Shaping a minibinder for a DUF4476 protein

The target is a DUF4476 domain-containing protein from a Gemmatimonadota bacterium, and the sequence used here may be a single domain of it.

Target sequence: MLKIGVKLGWNFPAIRDDDLISYAEVCSSDRDRNEMMEVVAPHFEGGFTQWSATRLLWAFTFDSGRLDAVELFQEELQELSEQDRRYILREFSQGSSREKAEELLLR

Starting binder, 94 residues: SVEEVLSSPRLQKLFLILADFGEKDPERFLKLVGRLFKNGKKFKAMYENAPPEFKAKLKTILEENSEKEIRKALSGLPEKDVNTVLKNMKEIAS

A model of the two together, with the target as the first chain:
Amino acid sequence: MLKIGVKLGWNFPAIRDDDLISYAEVCSSDRDRNEMMEVVAPHFEGGFTQWSATRLLWAFTFDSGRLDAVELFQEELQELSEQDRRYILREFSQGSSREKAEELLLR
Amino acid sequence: SVEEVLSSPRLQKLFLILADFGEKDPERFLKLVGRLFKNGKKFKAMYENAPPEFKAKLKTILEENSEKEIRKALSGLPEKDVNTVLKNMKEIAS
Repeated sequence: MLKIGVKLGWNFPAIRDDDLISYAEVCSSDRDRNEMMEVVAPHFEGGFTQWSATRLLWAFTFDSGRLDAVELFQEELQELSEQDRRYILREFSQGSSREKAEELLLR
Repeated sequence: SVEEVLSSPRLQKLFLILADFGEKDPERFLKLVGRLFKNGKKFKAMYENAPPEFKAKLKTILEENSEKEIRKALSGLPEKDVNTVLKNMKEIAS
């Protein structure tokens, strides 16, 4: 049975894609950014746009941090169209990082 | 900046989420909060502007844990920053 996520307005206000971006941006390292994303992810109900997904990845410095973010939000990012998912993959350097991101987002 | 974000509804949401998280994992809570607010001005501003739930959680963690345990949770910071954060945390608990 999947956990029921945080109910809107029950214990915590819902967080949106813009909130995720801001929370990542206040951190000073990708390790802290990934830890912050893990802490706040249960309160995010989805709703990425291609632009907000791109901005979230831009908050990270390295492909490894970006990969961890994609893995964490895989279900929510899969809600984007295939065209949008292919577009955000451009934020990864060509090579193994992009290949791993493709496996997460295009499969 | 952190001070501008501290008074925003967005940061208030974050602090409520962090307070709940701190019940489940106080060590990771202290590490994350310490890294966000490692200078004394930011830490004091964080506490003074935070919602009551966050203040209560932070105070409880500081009261229930030894200085050694708190230093261990903050060990990823430079020693100068750990000393500053710990000094400010002790002022809140006193």

The site combines helices and loops, with greasy target residues such as Phe12, Met36 and Val40 alongside the acidic Asp19, Asp32, Glu35 and Glu38. The binder initially meets it with its second and third helices. Every structure and every effect on binding described here comes from computation, with no experiment behind it. Each round makes swaps in the binder and is compared with the parent sequence, the best design up to that point.

Should I worry that Asp20Leu with Arg28Gln might harm binding? Yes, binding is predicted to worsen. Binder Arg28 forms salt bridges with target Glu35 and Glu38, whereas the neutral glutamine offers only a hydrogen bond to Glu35. Position 20 goes from grazing target Phe12 to grazing target His43. Losing the charge pairing is a plausible cause, though the swaps are not tested separately.

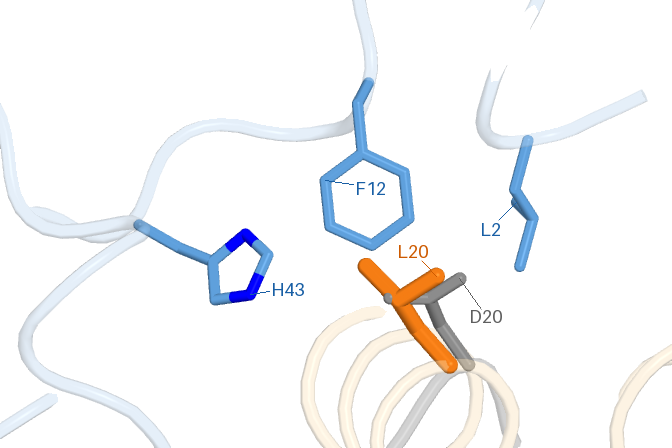
Asp20Leu near target Leu2, Phe12 and His43, with the old side chain gray, the new one orange and target residues blue. In every panel, a dashed line is a polar contact in that particular model; the discussion ignores those that don't recur across predictions.

Can you tell me if Arg28Asn with Arg35Tyr compromises binding? It does, severely, in the prediction. In the parent sequence, Arg28 pairs with target Glu35 and Glu38, and Arg35 with target Asp32. The variant cannot be placed reliably, so its contacts are unknown. Removing both positive charges probably leaves this acidic patch without a partner.

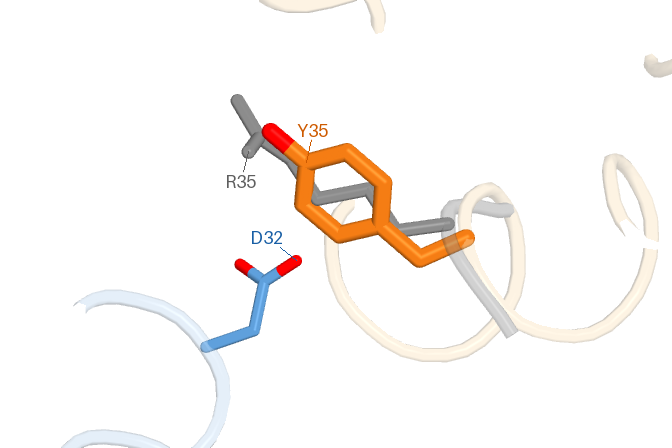
Arg35Tyr beside target Asp32, with the variant laid onto the earlier design's pose.

Would Leu18Ile with Leu36Phe tighten or loosen the grip on the target? Loosen it, according to the model. Position 18 loses its faint touch on target Val39, while the new Phe36 rests against target Met36 as the leucine does. The binder shifts, perhaps to accommodate the larger ring, and its Leu32 comes away from target Met36.

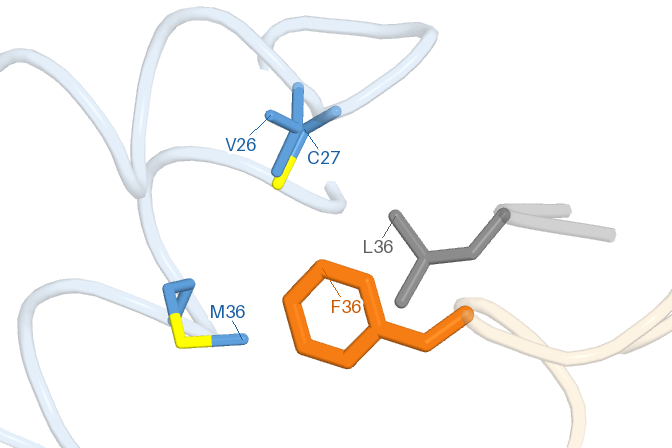
Leu36Phe with target Val26, Cys27 and Met36.

Is binding better after Lys13Phe with Asp20Leu, or not? Not better: it is predicted to be far worse, and no trustworthy pose emerges. Binder Lys13 lies along target Pro13 and Ile15, hydrogen-bonds to the backbone of target Ala14 and forms a salt bridge with target Asp19. Phenylalanine can supply neither polar interaction. That likely matters more than Asp20's light brush with target Phe12, but Leu20 may contribute.

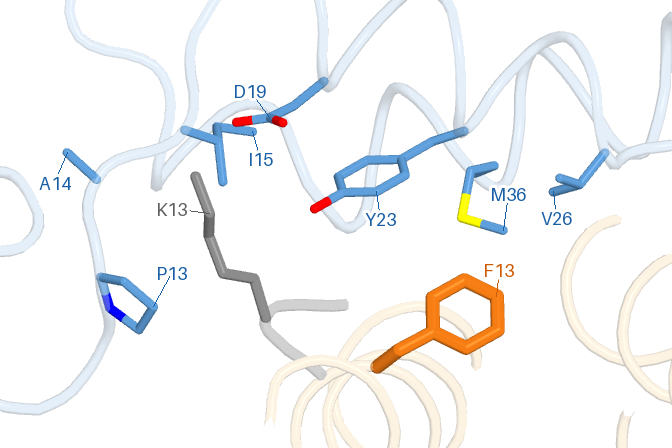
Lys13Phe near target Pro13, Ala14, Ile15 and Asp19, with the variant laid onto the earlier design's pose.

True or false: the Leu16Glu and Ile17Thr variant binds less tightly than the parent sequence? True, and the predicted drop is large. Binder Leu16 sits against target Phe12, but glutamate only skims target Pro13. Thr17 keeps the isoleucine's contacts with target Val40 and His43 and adds target Val39, in a shifted pose. The likely lesson is that this greasy surface suits hydrocarbon side chains better than charged or polar ones.

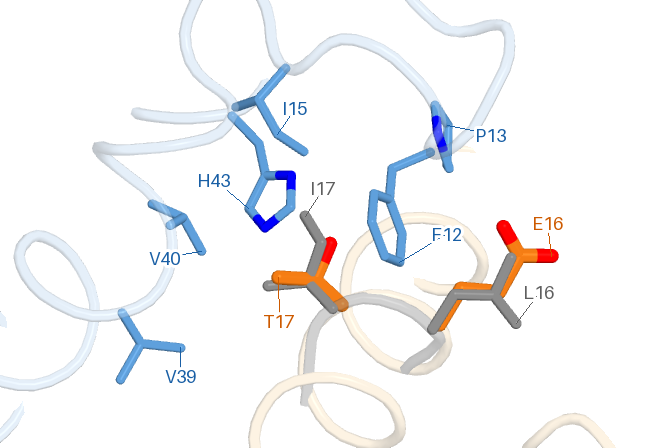
Ile17Thr and Leu16Glu among target Phe12, Pro13, Ile15, Val39, Val40 and His43.

Is there reason to fear that Arg28Ser with Leu36Phe hurts binding? Yes, the model expects weaker binding. Serine, short and uncharged, gives up the arginine's salt bridges to target Glu35 and Glu38 and finds no lasting replacement. Phe36 reaches target Cys27 as well as Met36, and the pose again moves. The extra packing apparently fails to make up for what is lost.

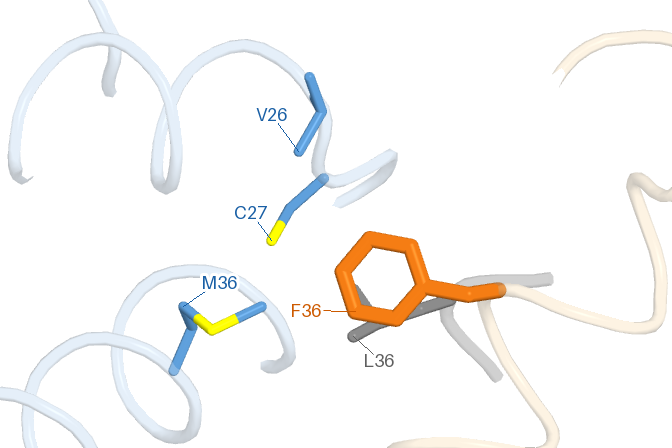
Leu36Phe with target Val26, Cys27 and Met36, the old binder laid onto the new pose.

Does Leu16Phe with Asp20Asn compromise binding? Yes, computed binding declines. Phe16 leaves target Phe12, the leucine's partner, for target Trp10 and Pro13, while Asn20 settles more fully against Phe12 than the aspartate does. The contacts do not clearly explain the decline, although both replacements for Leu16 so far abandon target Phe12.

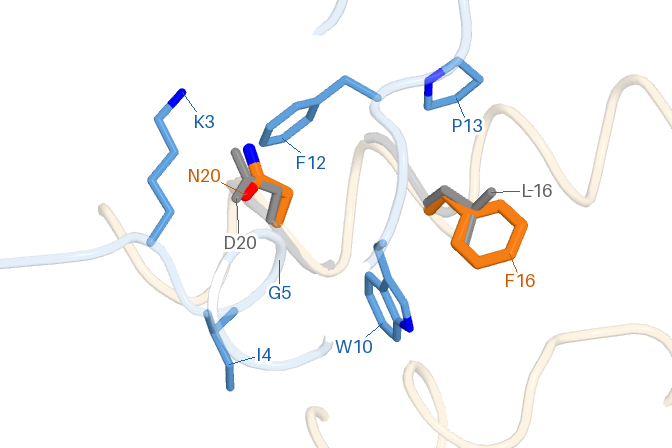
Asp20Asn and Leu16Phe near target Trp10, Phe12 and Pro13, the old binder laid onto the new pose.

Would Arg10Gln with Leu14Ile make the grip tighter or looser? Much looser, the prediction says. Binder Arg10 stretches across target Asp18, Asp19, Ser22 and Tyr23, forming a salt bridge with Asp19. Glutamine hydrogen-bonds to these last residues, from Asp19 to Ser22 and Tyr23, but loses the charge pairing and much of the packing. Ile14 keeps the leucine's partners, target Tyr23 and Met36, as the pose shifts. The missing arginine is the more visible loss, yet isoleucine's branched shape could also fit poorly.

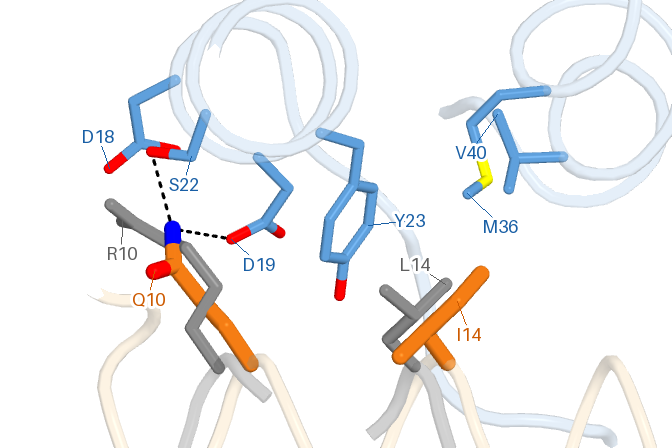
Arg10Gln and Leu14Ile with target Asp18, Asp19, Ser22, Tyr23, Met36 and Val40.

Is binding better after Asp20Glu with Lys41Glu? Better, yes, in the model, and this becomes the parent sequence. Where Asp20 only grazes target Phe12, the longer glutamate lies against it and hydrogen-bonds to target His43. Binder position 41 makes no persistent contact either way. The added reach may help, but an indirect effect of the charge reversal cannot be excluded.

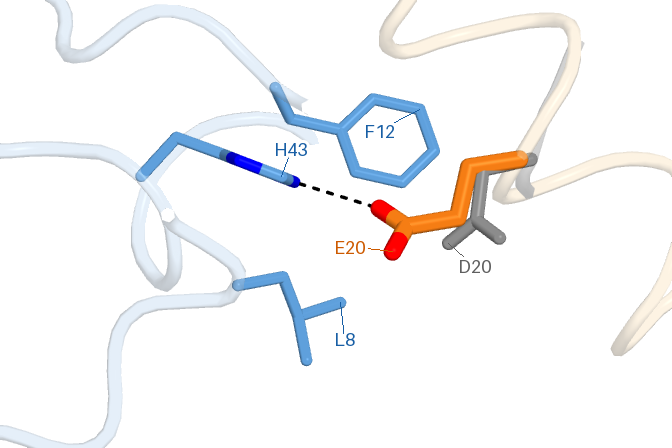
Asp20Glu with target Leu8, Phe12 and His43.

True or false: the Val2Lys and Leu18Phe variant binds less tightly than the parent sequence? True, as predicted here. Binder Val2 rests on target Val26, a hydrophobic contact that lysine gives up. Phe18 presses on target Met36 and Val39, where leucine hardly reaches Val39, but the binder moves and its Arg35 loses the salt bridge to target Asp32. Added bulk may be disturbing the fit nearby.

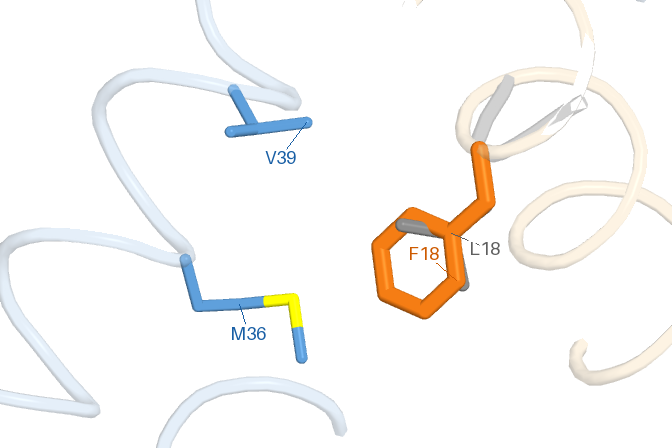
Leu18Phe with target Met36 and Val39, the old binder laid onto the new pose.

Should I be worried about Leu11Gly with Glu20Asp? No, they are expected to enhance binding, and both are carried forward. The restored Asp20 stays against target Phe12 but loses the hydrogen bond to target His43, so that bond appears dispensable. Position 11 has no stable contact before or after, while binder Val5 newly meets target Val26. Perhaps removing the leucine lets the first helix settle closer; the contacts leave the cause uncertain.

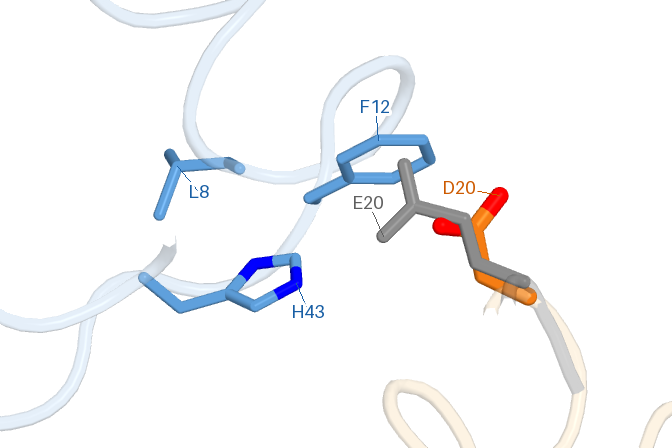
Glu20Asp with target Leu8, Phe12 and His43.

Can you tell me whether Lys57Phe with Glu64Leu compromises binding? It doesn't; the computed binding strengthens, giving a new parent sequence. Neither original residue holds the target. Now Phe57 sits on target Ile4, and Leu64 on target Lys3 and Ile4. As the pose adjusts, binder Leu36 meets target Cys27 and binder Leu32 leaves target Met36. Together, the hydrophobic swaps seem to give the fifth helix a hold on the target's N-terminal loop.

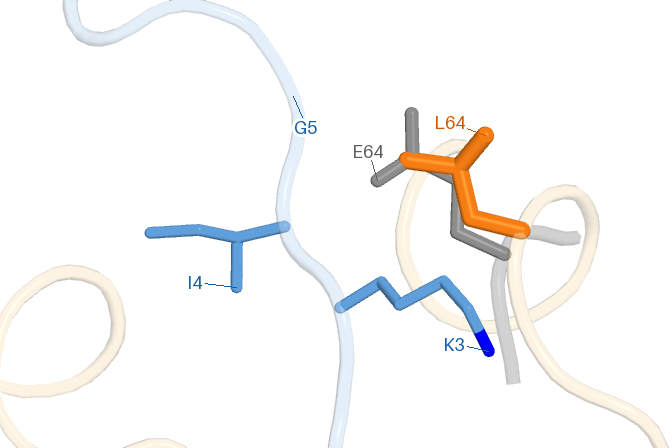
Glu64Leu with target Lys3, Ile4 and Gly5, the old binder laid onto the new pose.

Would Leu32Asn with Asn65Leu tighten or loosen the grip? Loosen it greatly, by the model's estimate. Binder Asn65 nestles against target Leu2 and Lys3 and hydrogen-bonds to the Lys3 backbone. Leucine's side chain cannot make that bond, and it loses touch altogether. Meanwhile, Leu32's packing against target Glu35 dwindles to Asn32's glancing contact with target Glu35 and Val39. Binder Leu36 and Leu64 also lose contacts, suggesting that the damage spreads.

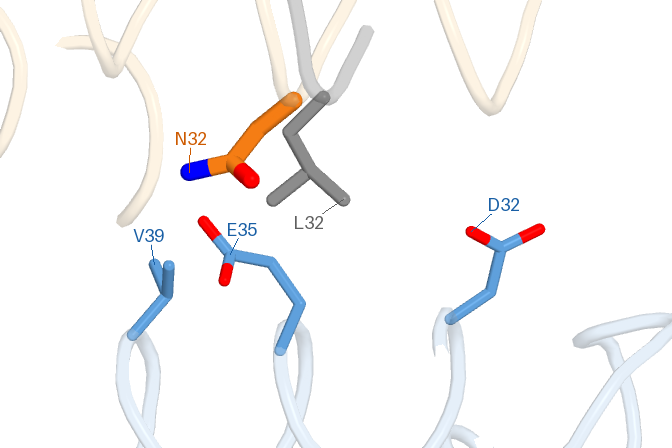
Leu32Asn with target Asp32, Glu35 and Val39.

Is binding better after Ile17Tyr with Thr60Phe, or not? Not better; the prediction is worse. Binder Ile17 fits against target Val39, Val40 and His43. Tyrosine drops Val39 but adds target Phe12, Ile15 and Tyr23, plus a hydrogen bond to the backbone of target Pro13. Phe60 leans on target Gly5, which threonine scarcely reaches. These richer contacts do not explain the result, though crowding is possible.

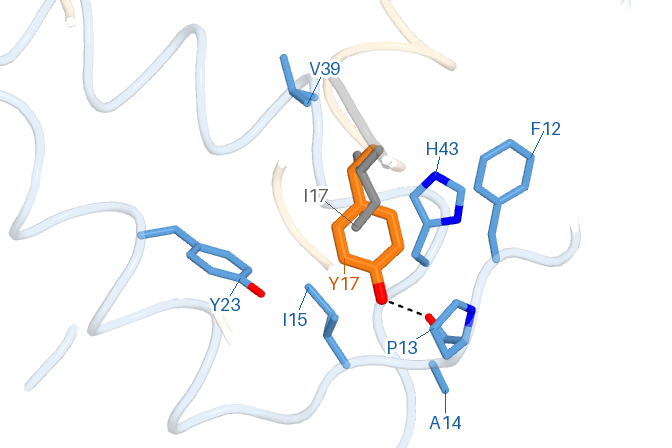
Ile17Tyr among target Phe12, Pro13, Ile15, Tyr23, Val39 and His43.

True or false: the Glu23Gln and Lys42Asn variant binds less tightly than the parent sequence? False; it is predicted to bind more tightly, and both swaps stay. Binder Gln23 keeps the glutamate's contact with target Ile4, adds target Lys7 and Leu8, and trades a hydrogen bond to target Trp10 for one to the Leu8 backbone. Asn42 bonds to the backbone of target Val26, while binder Asn39 takes over from Lys42 in bonding to target Ser28. Amides can both donate and accept hydrogen bonds, which may suit these exposed backbone groups.

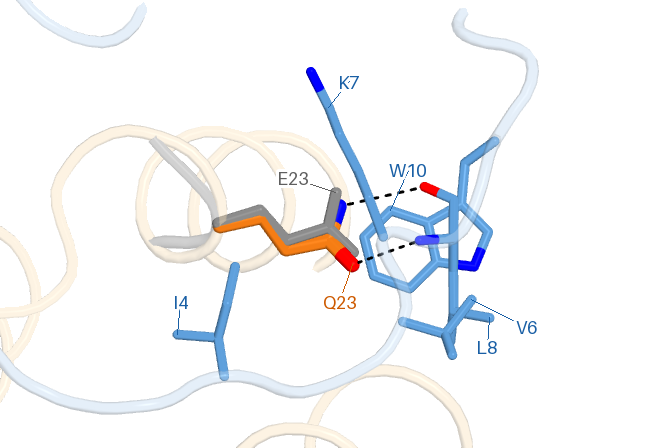
Glu23Gln with target Ile4, Val6, Lys7, Leu8 and Trp10.

Should I worry that Leu14Val with Leu30Met might harm binding? Yes, modelled binding worsens, so the parent sequence stands. Val14 still touches target Tyr23 and Met36, and Met30 still touches target Leu2. Elsewhere, however, binder Gln23 loses target Ile4, binder Glu27 loses target Leu2, and binder Asn39 loses its bond to target Ser28. Like isoleucine earlier, valine branches close to the backbone and may fit less well than leucine, though neither is tested alone.

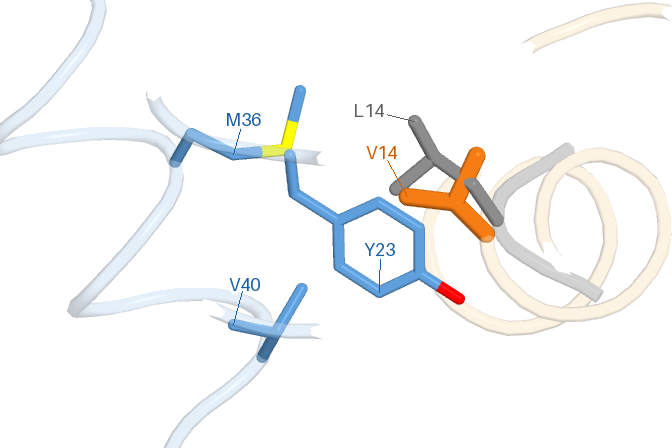
Leu14Val with target Tyr23, Met36 and Val40.

The best design overall carries Leu11Gly, Glu23Gln, Lys41Glu, Lys42Asn, Lys57Phe and Glu64Leu. Its predicted binding is far better than the starting binder's, and its interface is modelled with confidence.

Final sequence: SVEEVLSSPRGQKLFLILADFGQKDPERFLKLVGRLFKNGENFKAMYENAPPEFKAFLKTILELNSEKEIRKALSGLPEKDVNTVLKNMKEIAS

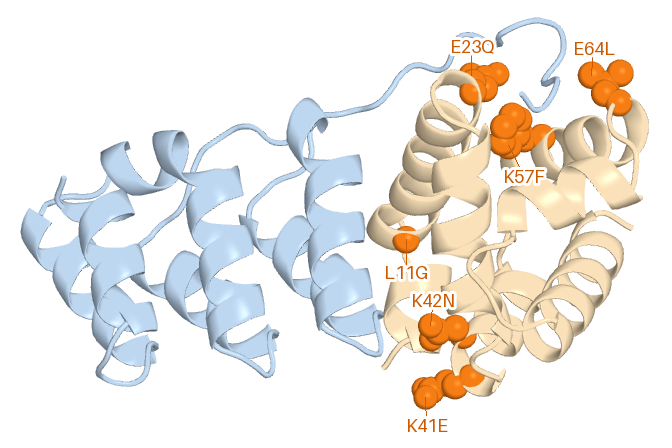
The whole final complex, with the target pale blue, the binder pale orange and side chains that differ from the start as orange spheres.

So what does this target want from a binder? Since the swaps come in pairs, each position's role is an inference. The predictions favor long, positive side chains facing the target's acids: binder Arg10 and Lys13 at Asp19, Arg28 at Glu35 and Glu38, and Arg35 at Asp32. Between them they favor aliphatic packing, with binder Leu14 on target Tyr23 and Met36, Leu16 on target Phe12, and Ile17 on target Val40 and His43, supported by binder Val2, Leu32 and Leu36. Binder position 20 fares best when acidic.

Around the edges, the predictions favor hydrophobic binder residues at 57 and 64 to cover target Ile4, and amides at binder positions 23, 42 and 65 to engage the target's backbone. They argue against removing the key positive charges, making the greasy center polar, or forcing aromatic rings into binder positions 16, 17, 18 and 36, even when those rings add contacts.